Reshaping a minibinder against a DUF4412 protein

The surface this binder covers is a stretch of strands and loops on a DUF4412 domain-containing protein from Bacteroidales, where hydrophobic side chains lie among acidic and basic ones. The binder is a 63-residue design with two helices and a long acidic tail. All structures and outcomes here are computed, so even the most convincing effect on binding remains an unmeasured prediction.

Target: MKKLFLILMVLLSASGLYAVEKTDTLRFVYKLHGQTRKFRYVFEPQSDGGVTLHWGIERNLKWWSGTYAMSSTAMDSGDSLSLLMPEDGNHIKLEDNETFALISRNAYRNLKDSGVFRYDGVEYELLDKDSRCALGALLHARDEEGAEIWILDNAFCPLIWQMTGNPLEIDWKAEVF

Starting binder: MTEAERRKLRRLAKQTAVLIKLIRRAIENPGKRKRYLKLAKAQWGDILWTAEGNDGEDDDDER

Predicted starting complex, target first:
């Protein structure tokens, strides 16, 4: 199902039509300092070009849930990653320059076409390395401070899959479950 | 003190050390101050997350 949905989205993109359908539920565990955190994401495209993220996070054996709305401006040309801590029941519109969990369409296109993108005031440069995950190919880049980032090579959902060497000193990687 | 409590305290200490580093970087690098303060705010959230959680499952079930 997930691969068929992604293939359909690619085909619709090639024809010049946008798919205005929710993604399937993307379920992750993140490995953080020996911790496992379970996440559920559903990205819902809006007709104006924005995206509403329906997030879930497991906390104290309960699922918290809420939404982050990313405006069409944020999805098209956002250049900053929201680090807003999820709170149960919150429905938040993010700032027009901010995305959550993924990079903007412009940043993704720049990374694919020019081998560089700029986010949060730092420049990432694409590395000549093949990387893959359960959802497909990953674009592997390194920023000017030495942090490395892996972006899902998917124009509709350029999800941030993995980071190492970041200033939070947390290496983390998504795993589908 | 249990082993789970000891692991939690060590994790909190490590997280706090990172928070202190981020604040120091914000002071020392005016051109990136907004970036490091944003990261410090996120780190404080992670510290609270760790302190409030009783799901030491992270240490028992992780691979």
């Amino acid at each position: 199902m997930k691969k068929l949905f992604l293939i359909l989205m690619v085909l619709l993109s090639a024809s010049g039509l946008y798919a205005v359908e929710k993604t399937d539920t993307l379920r992750f565990v993140y490995k953080l300092h020996g911790q496992t955190r379970k996440f559920r994401y559903v990205f819902e495209p809006q007709s104006d070009g924005g995206v509403t993220l329906h997030w879930g996070i497991e906390r104290n054996l309960k699922w918290w849930s809420g939404t982050y709305a990313m405006s069409s401006t944020a999805m098209d040309s956002g250049d900053s990653l929201s680090l807003l801590m999820p709170e149960d029941g919150n429905h938040i519109k993010l700032e027009d320059n901010e995305t959550f969990a993924l990079i903007s369409r412009n940043a993704y296109r720049n990374l694919k076409d020019s081998g560089v993108f700029r986010y949060d005031g730092v420049e990432y440069e694409l590395l000549d390395k093949d990387s893959r995950c359960a959802l497909g190919a990953l674009l592997h880049a390194r920023d000017e401070e030495g942090a490395e980032i892996w972006i899902l090579d998917n124009a509709f959902c350029p999800l941030i899959w993995q980071m190492t060497g970041n200033p939070l000193e947390i290496d983390w990687k998504a795993e589908v479950f | 003190m249990t082993e789970a409590e000891r692991r939690k305290l060590r994790r909190l200490a490590k997280q706090t050390a990172v928070l202190i580093k981020l604040i120091r970087r914000a002071i020392e690098n005016p051109g990136k101050r907004k970036r490091y303060l944003k990261l410090a705010k996120a780190q404080w959230g992670d510290i609270l997350w760790t302190a409030e959680g009783n799901d030491g499952e992270d240490d028992d079930d992780e691979r």

Each step changes the incumbent, the best binder so far, and is judged against it.

1. What does changing Asn54 to Arg, in the binder's tail, do? Result: The design is expected to be a stronger binder and becomes the incumbent. Asn only grazes target Asn60, whereas Arg makes a backbone hydrogen bond with it and rests against target Leu61. The target's Arg59 also switches salt-bridge partners, from binder Glu52 to Glu57. The longer side chain probably helps anchor the tail.

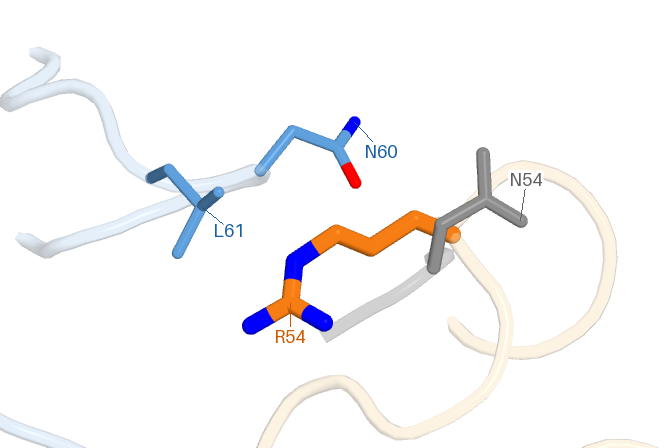
Asn54 to Arg beside target Asn60 and Leu61, with the old side chain gray, the new one orange and target residues blue. The close-ups each come from a single predicted structure, whose polar contacts are dashed; some don't hold up in repeat predictions, and the text doesn't count them.

2. How about Pro30 to Gly, between the binder's helices? Result: A much weaker binder is expected, and Pro stays. Neither residue keeps up contact with the target, so contacts offer no explanation. Flexible glycine may loosen a turn that proline holds in shape.

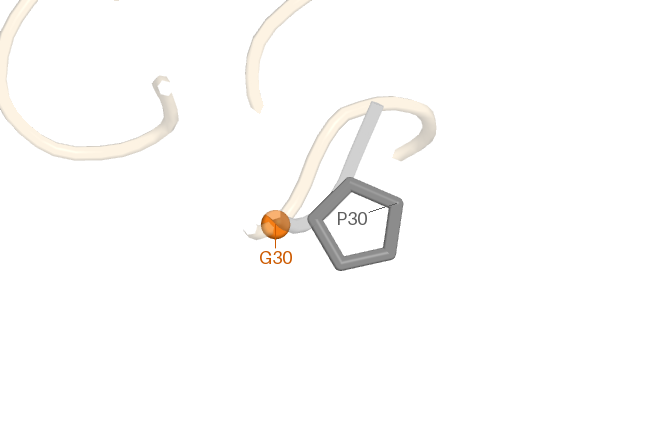
Pro30 to Gly, with no target residue near enough to draw.

3. What follows from Tyr36 to His, in the binder's second helix? Result: This is expected to be a far weaker binder and is dropped. Tyr hydrogen-bonds to target Glu145, while His, probably too short, finds no lasting partner. A new hydrogen bond from binder Thr50 to target Gln35 does not compensate.

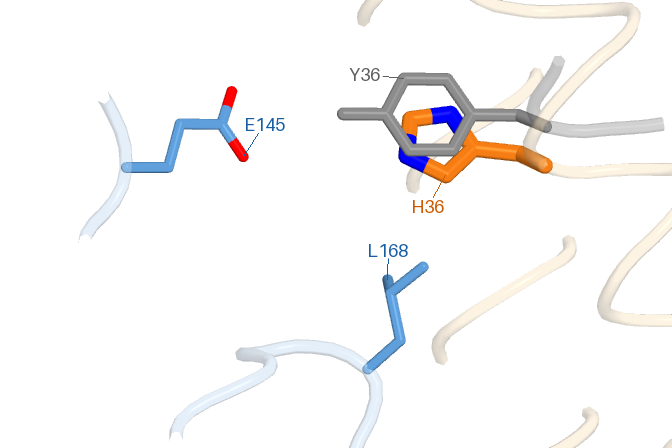
Tyr36 to His near target Glu145 and Leu168.

4. What happens with Glu57 to Ile, in the binder's tail? Result: The expectation is a weaker binder, so Glu remains. Glu forms a salt bridge with target Arg59 and a hydrogen bond to the backbone of target Asn60; Ile merely brushes target Gln35. A branched hydrophobic side chain may be ill suited to these polar surroundings.

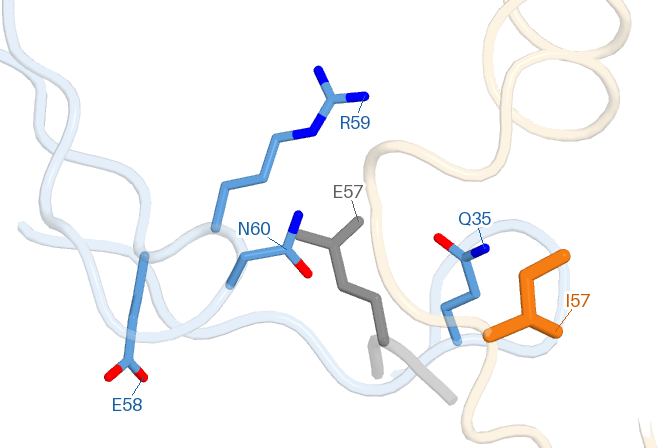
Glu57 to Ile with target Gln35, Glu58, Arg59 and Asn60.

5. What if the binder takes Val18 to Pro and Lys21 to Asn in its first helix, plus Asp59 to Gln in its tail? Result: It is expected to be a much weaker binder, and the incumbent stands. Val18 had rested against target Leu168 and Glu169, with Lys21 salt-bridging the latter; now the binder cannot be placed reliably. A helix-breaking proline is a plausible cause, though not isolated here.

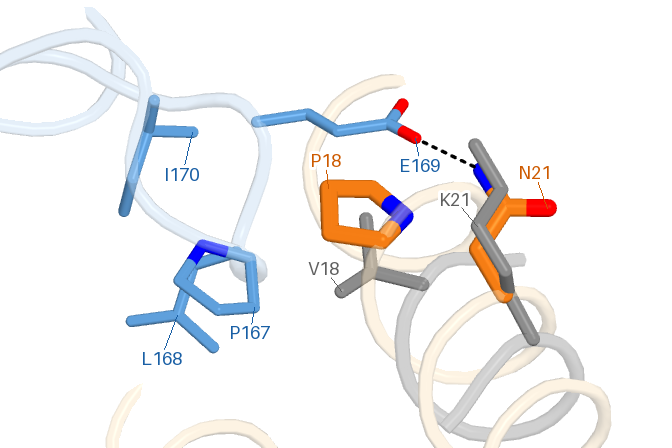
Val18 to Pro and Lys21 to Asn near target Pro167, Leu168, Glu169 and Ile170.

6. How do Arg35 to Thr, Ala42 to Arg and Gln43 to Phe fare, all in the binder's second helix? Result: The trio is expected to make a far weaker binder and is discarded. Arg35 had met target Val122 and Glu145, Ala42 target Leu83, and Gln43 target Leu168. No trustworthy arrangement of the complex emerges, so lost charge pairing and added bulk are both suspects.

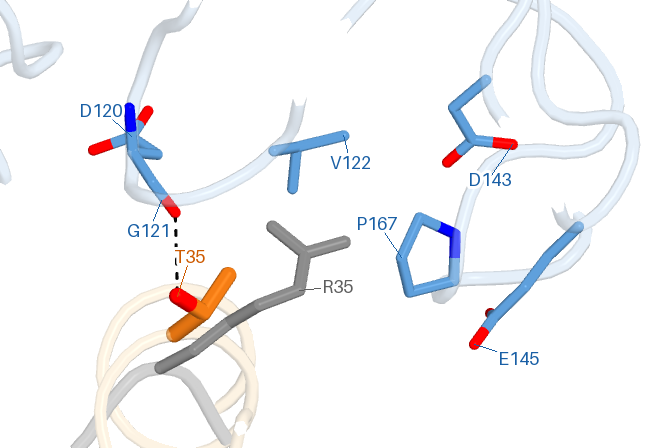
Arg35 to Thr among target Asp120, Val122, Asp143 and Glu145.

7. What comes of Leu39 to Ala, in the same binder helix? Result: We expect a weaker binder and keep Leu. Leu covers target Pro167 and Leu168, but Ala reaches only Leu168. The binder shifts, and its Lys32 loses a salt bridge to target Glu145. Leucine's bulk seems to seat the helix on this hydrophobic patch.

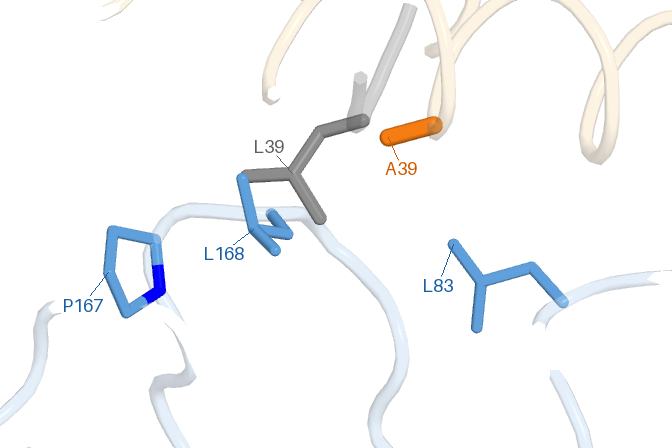
Leu39 to Ala with target Leu83, Pro167 and Leu168.

8. What about Arg11 to Tyr and Ile20 to Ala in the binder's first helix, with Asp46 to Leu in its second? Result: The combination is expected to be a stronger binder, and all three carry forward. Tyr11 lies against target Gln35 as Arg did, and position 20 stays off the interface. Leu46 trades a salt bridge with target Arg37 for hydrophobic contact with target Met85, while binder Glu57 picks up Arg37. No single change can be credited.

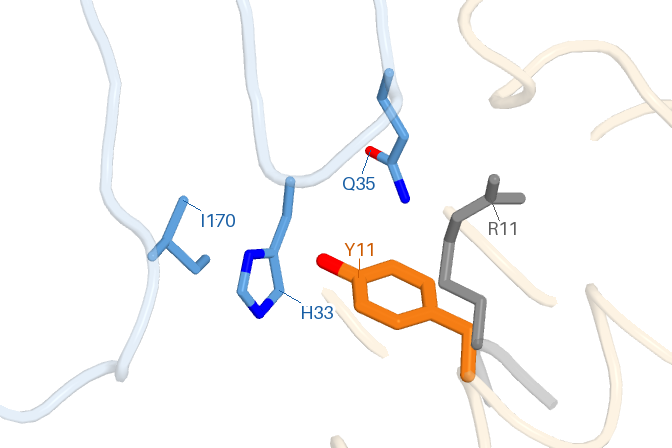
Arg11 to Tyr near target His33, Gln35 and Ile170.

9. What is the effect of Ala13 to Val, in the binder's first helix? Result: It is expected to be about as strong a binder, so Ala stays. Neither side chain engages the target. Binder Asp60 loses its hold on target Gly34, apparently at little cost.

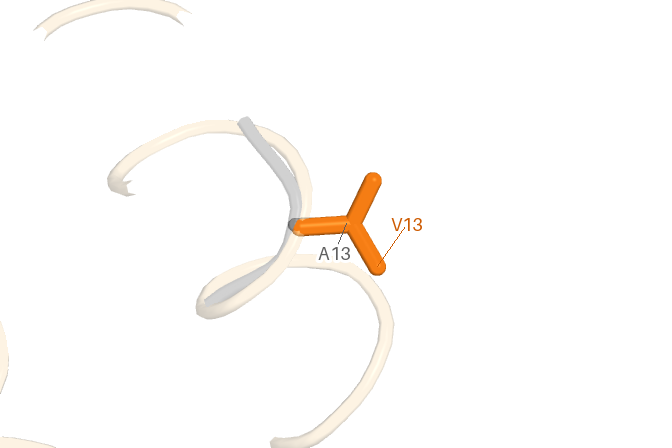
Ala13 to Val, with no target residue within drawing range.

10. How does the binder respond to Tyr36 to Pro and Leu46 to Asn in its second helix, plus Asp59 to Gln in its tail? Result: A far weaker binder is expected, and none is kept. Pro36 gives up the hydrogen bond to target Glu145 and may distort the helix, while Asn46 only skims target Met85. Binder Lys32 also loses its bridges to target Glu144 and Glu145. This echoes step 3, though the blame may be shared.

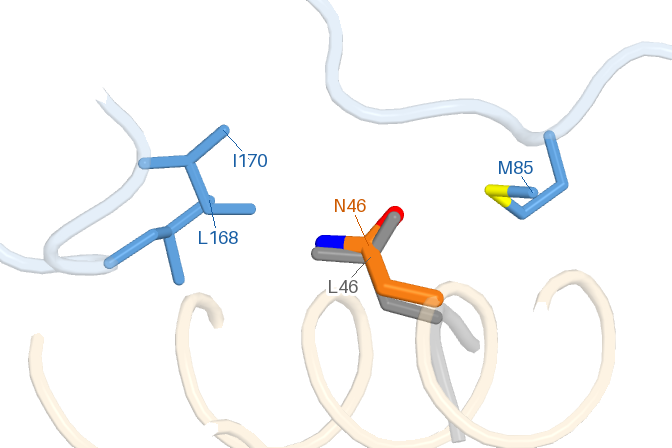
Leu46 to Asn near target Met85, Leu168 and Ile170.

11. What does Gln43 to Met bring to the binder's second helix? Result: This design is expected to be a stronger binder and takes over as incumbent. Gln has only glancing contact with target Leu168, whereas Met settles against it, probably because a flexible nonpolar chain suits leucine better than an amide does. Binder Tyr11 and Lys38 gain hydrogen bonds to target Gln35 and Ser80, respectively.

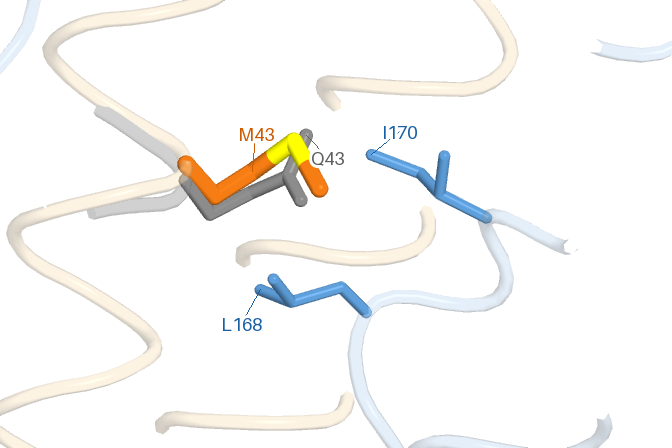
Gln43 to Met beside target Leu168 and Ile170.

12. What of Lys32 to Arg between the binder's helices, Leu46 to Ala in the second helix and Asp58 to Pro in the tail? Result: Together they are expected to give a weaker binder, so the incumbent holds. Arg32 keeps the bridges to target Glu144 and Glu145, and Ala46, like Leu, just grazes target Met85. Pro58 surrenders a salt bridge to target Arg37, and binder Glu57 lets go of target Arg59. The disturbed tail may be responsible, but that is not isolated.

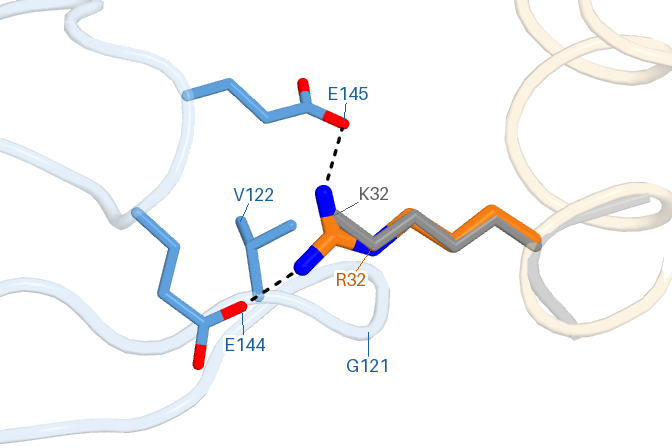
Lys32 to Arg with target Gly121, Val122, Glu144 and Glu145.

13. How does Lys21 to His play out in the binder's first helix? Result: The variant is expected to be a weaker binder, and Lys is retained. Lys forms a salt bridge with target Glu169, which His scarcely reaches. Being shorter and mostly uncharged, histidine is probably a poorer partner for the acid.

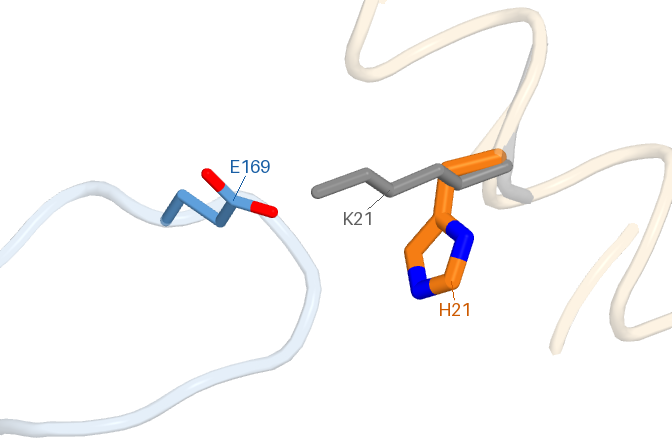
Lys21 to His next to target Glu169.

14. What happens with Tyr36 to Asn and Ala42 to Ile in the binder's second helix, plus Arg54 to Glu in its tail? Result: The set is expected to be a much weaker binder and is left behind. Asn36 loses target Glu145, and Glu54 holds target Asn60 but not Leu61. Ile42 still meets target Leu83, while binder Lys38 slips off it and target Ser80. Losing Tyr36 could suffice, judging by step 3, but the others may contribute.

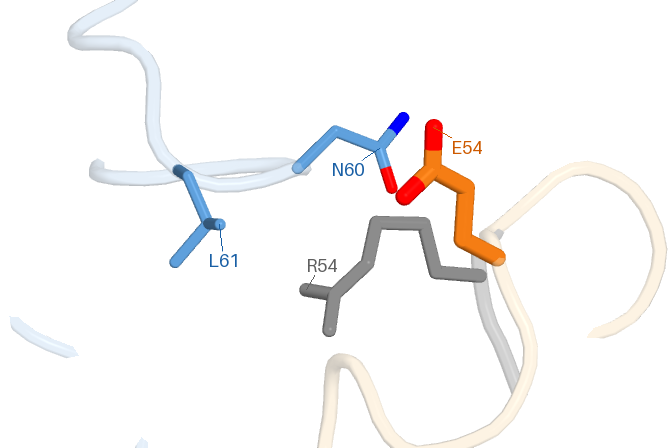
Arg54 to Glu near target Asn60 and Leu61.

15. What about Leu46 to Tyr, in the binder's second helix? Result: Expect neither a stronger nor a weaker binder; Leu stays. Leu lightly touches target Met85 and Ile170, while Tyr leans firmly on Ile170. Binder Glu57 loses its bridge to target Arg59, which may offset any gain.

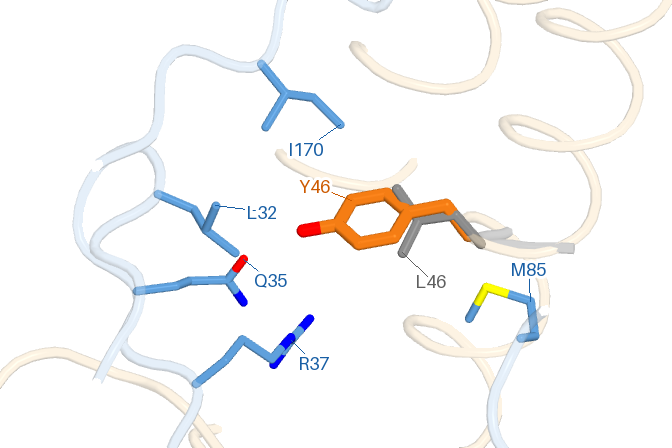
Leu46 to Tyr among target Gln35, Arg37, Met85 and Ile170.

16. What does Val18 to Met do in the binder's first helix? Result: A far weaker binder is expected, so Val remains. Both side chains contact target Leu168 and Glu169, but binder Leu22 comes away from target Pro167. The longer Met may prop the helix off the surface, though contacts hardly explain so large a drop.

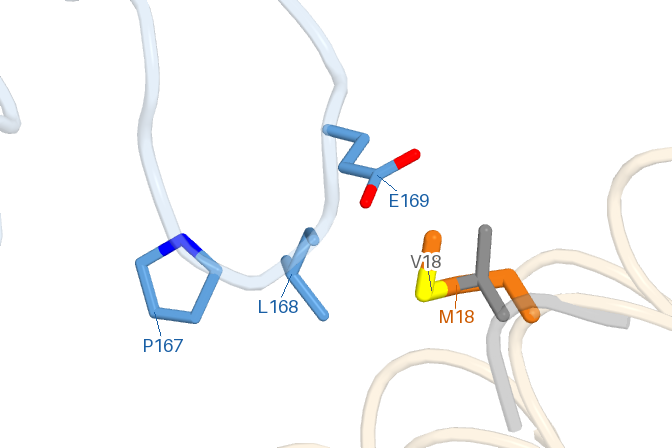
Val18 to Met with target Pro167, Leu168 and Glu169.

17. How does Glu57 to Arg fare in the binder's tail? Result: The design is expected to be an equally strong binder, more or less, and is not adopted. Arg gives up the bonds to target Arg59 and Asn60 and only brushes target Arg37. Those bonds therefore look dispensable, suggesting that step 4 reflects isoleucine's own character.

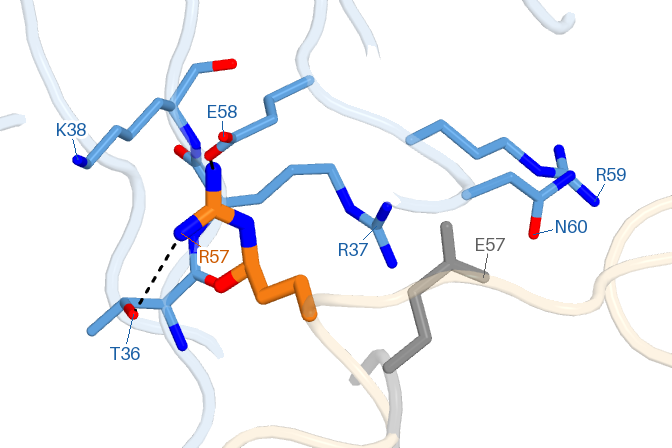
Glu57 to Arg near target Arg37, Glu58, Arg59 and Asn60.

18. What follows from Arg63 to Gln, at the binder's C-terminus? Result: Expected binding is essentially unchanged, and Arg stays. Its faint contact with target Gly34 disappears. Binder Tyr11 moves its hydrogen bond from target Gln35 to the backbone of Gly34, with no evident penalty.

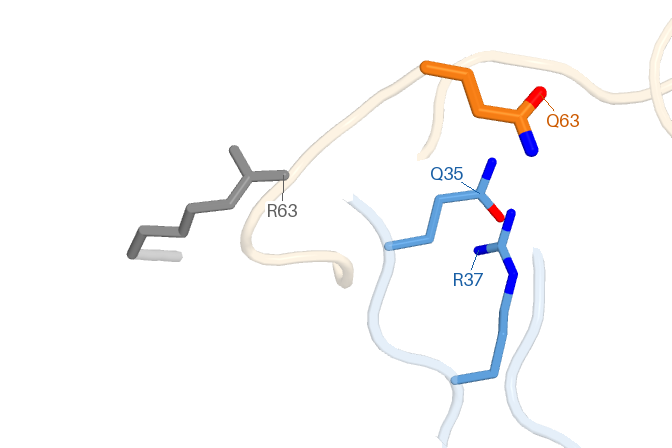
Arg63 to Gln near target Gln35 and Arg37, with the old binder laid onto the new pose.

19. What comes of Glu57 to Asp, in the binder's tail? Result: It is expected to be a similarly strong binder, leaving the incumbent in place. The shorter acid leaves target Arg59 and Asn60 and pairs with target Arg37, apparently an even trade.

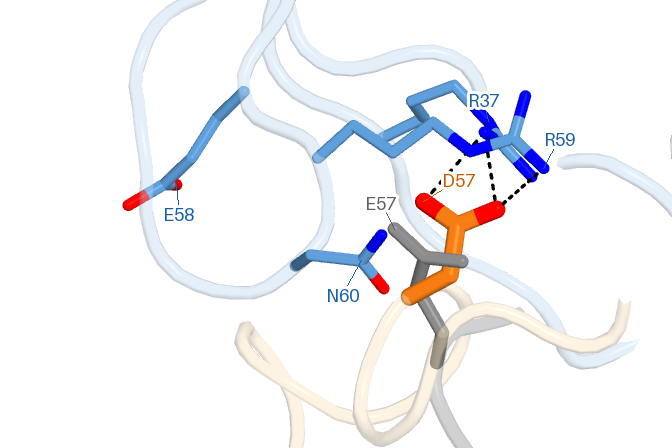
Glu57 to Asp with target Arg37, Glu58, Arg59 and Asn60.

The best design overall comes from step 11 and carries Arg11 to Tyr, Ile20 to Ala, Gln43 to Met, Asp46 to Leu and Asn54 to Arg. It is expected to be a far stronger binder than the start, and its interface is modelled with confidence.

Final binder: MTEAERRKLRYLAKQTAVLAKLIRRAIENPGKRKRYLKLAKAMWGLILWTAEGRDGEDDDDER

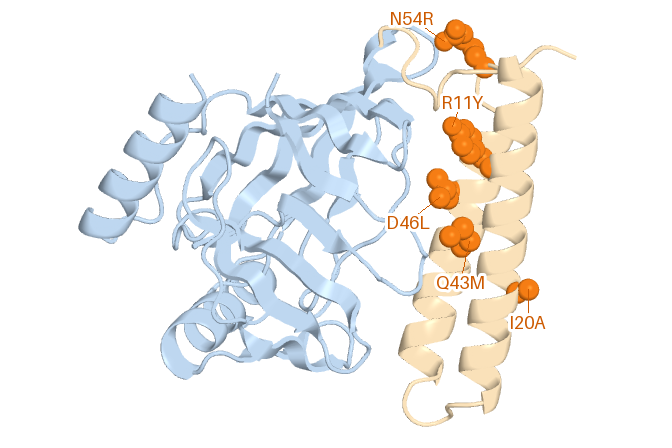
The final complex, with the target pale blue, the binder pale orange and side chains that differ from the start as orange spheres.

The predictions favor a fitted hydrophobic center, with binder Val18, Leu22, Leu39 and Met43 over target Pro167 and Leu168. Around it they favor long polar or basic side chains facing the target's acids: binder Tyr36 at Glu145 and Lys21 at Glu169, joined in the model by binder Lys32, Arg35 and Lys38.

Further along, binder Trp49, never varied, nestles among target Arg37, Ile57, Arg59 and Met85, and binder Arg54 is preferred to Asn beside target Asn60 and Leu61. Binder position 46 accepts Leu or Tyr, and 57 takes either charge but disfavors Ile. In the binder, the predictions advise against replacing Tyr36, lengthening Val18, shrinking Leu39, putting His at 21 or trading Pro30 for glycine.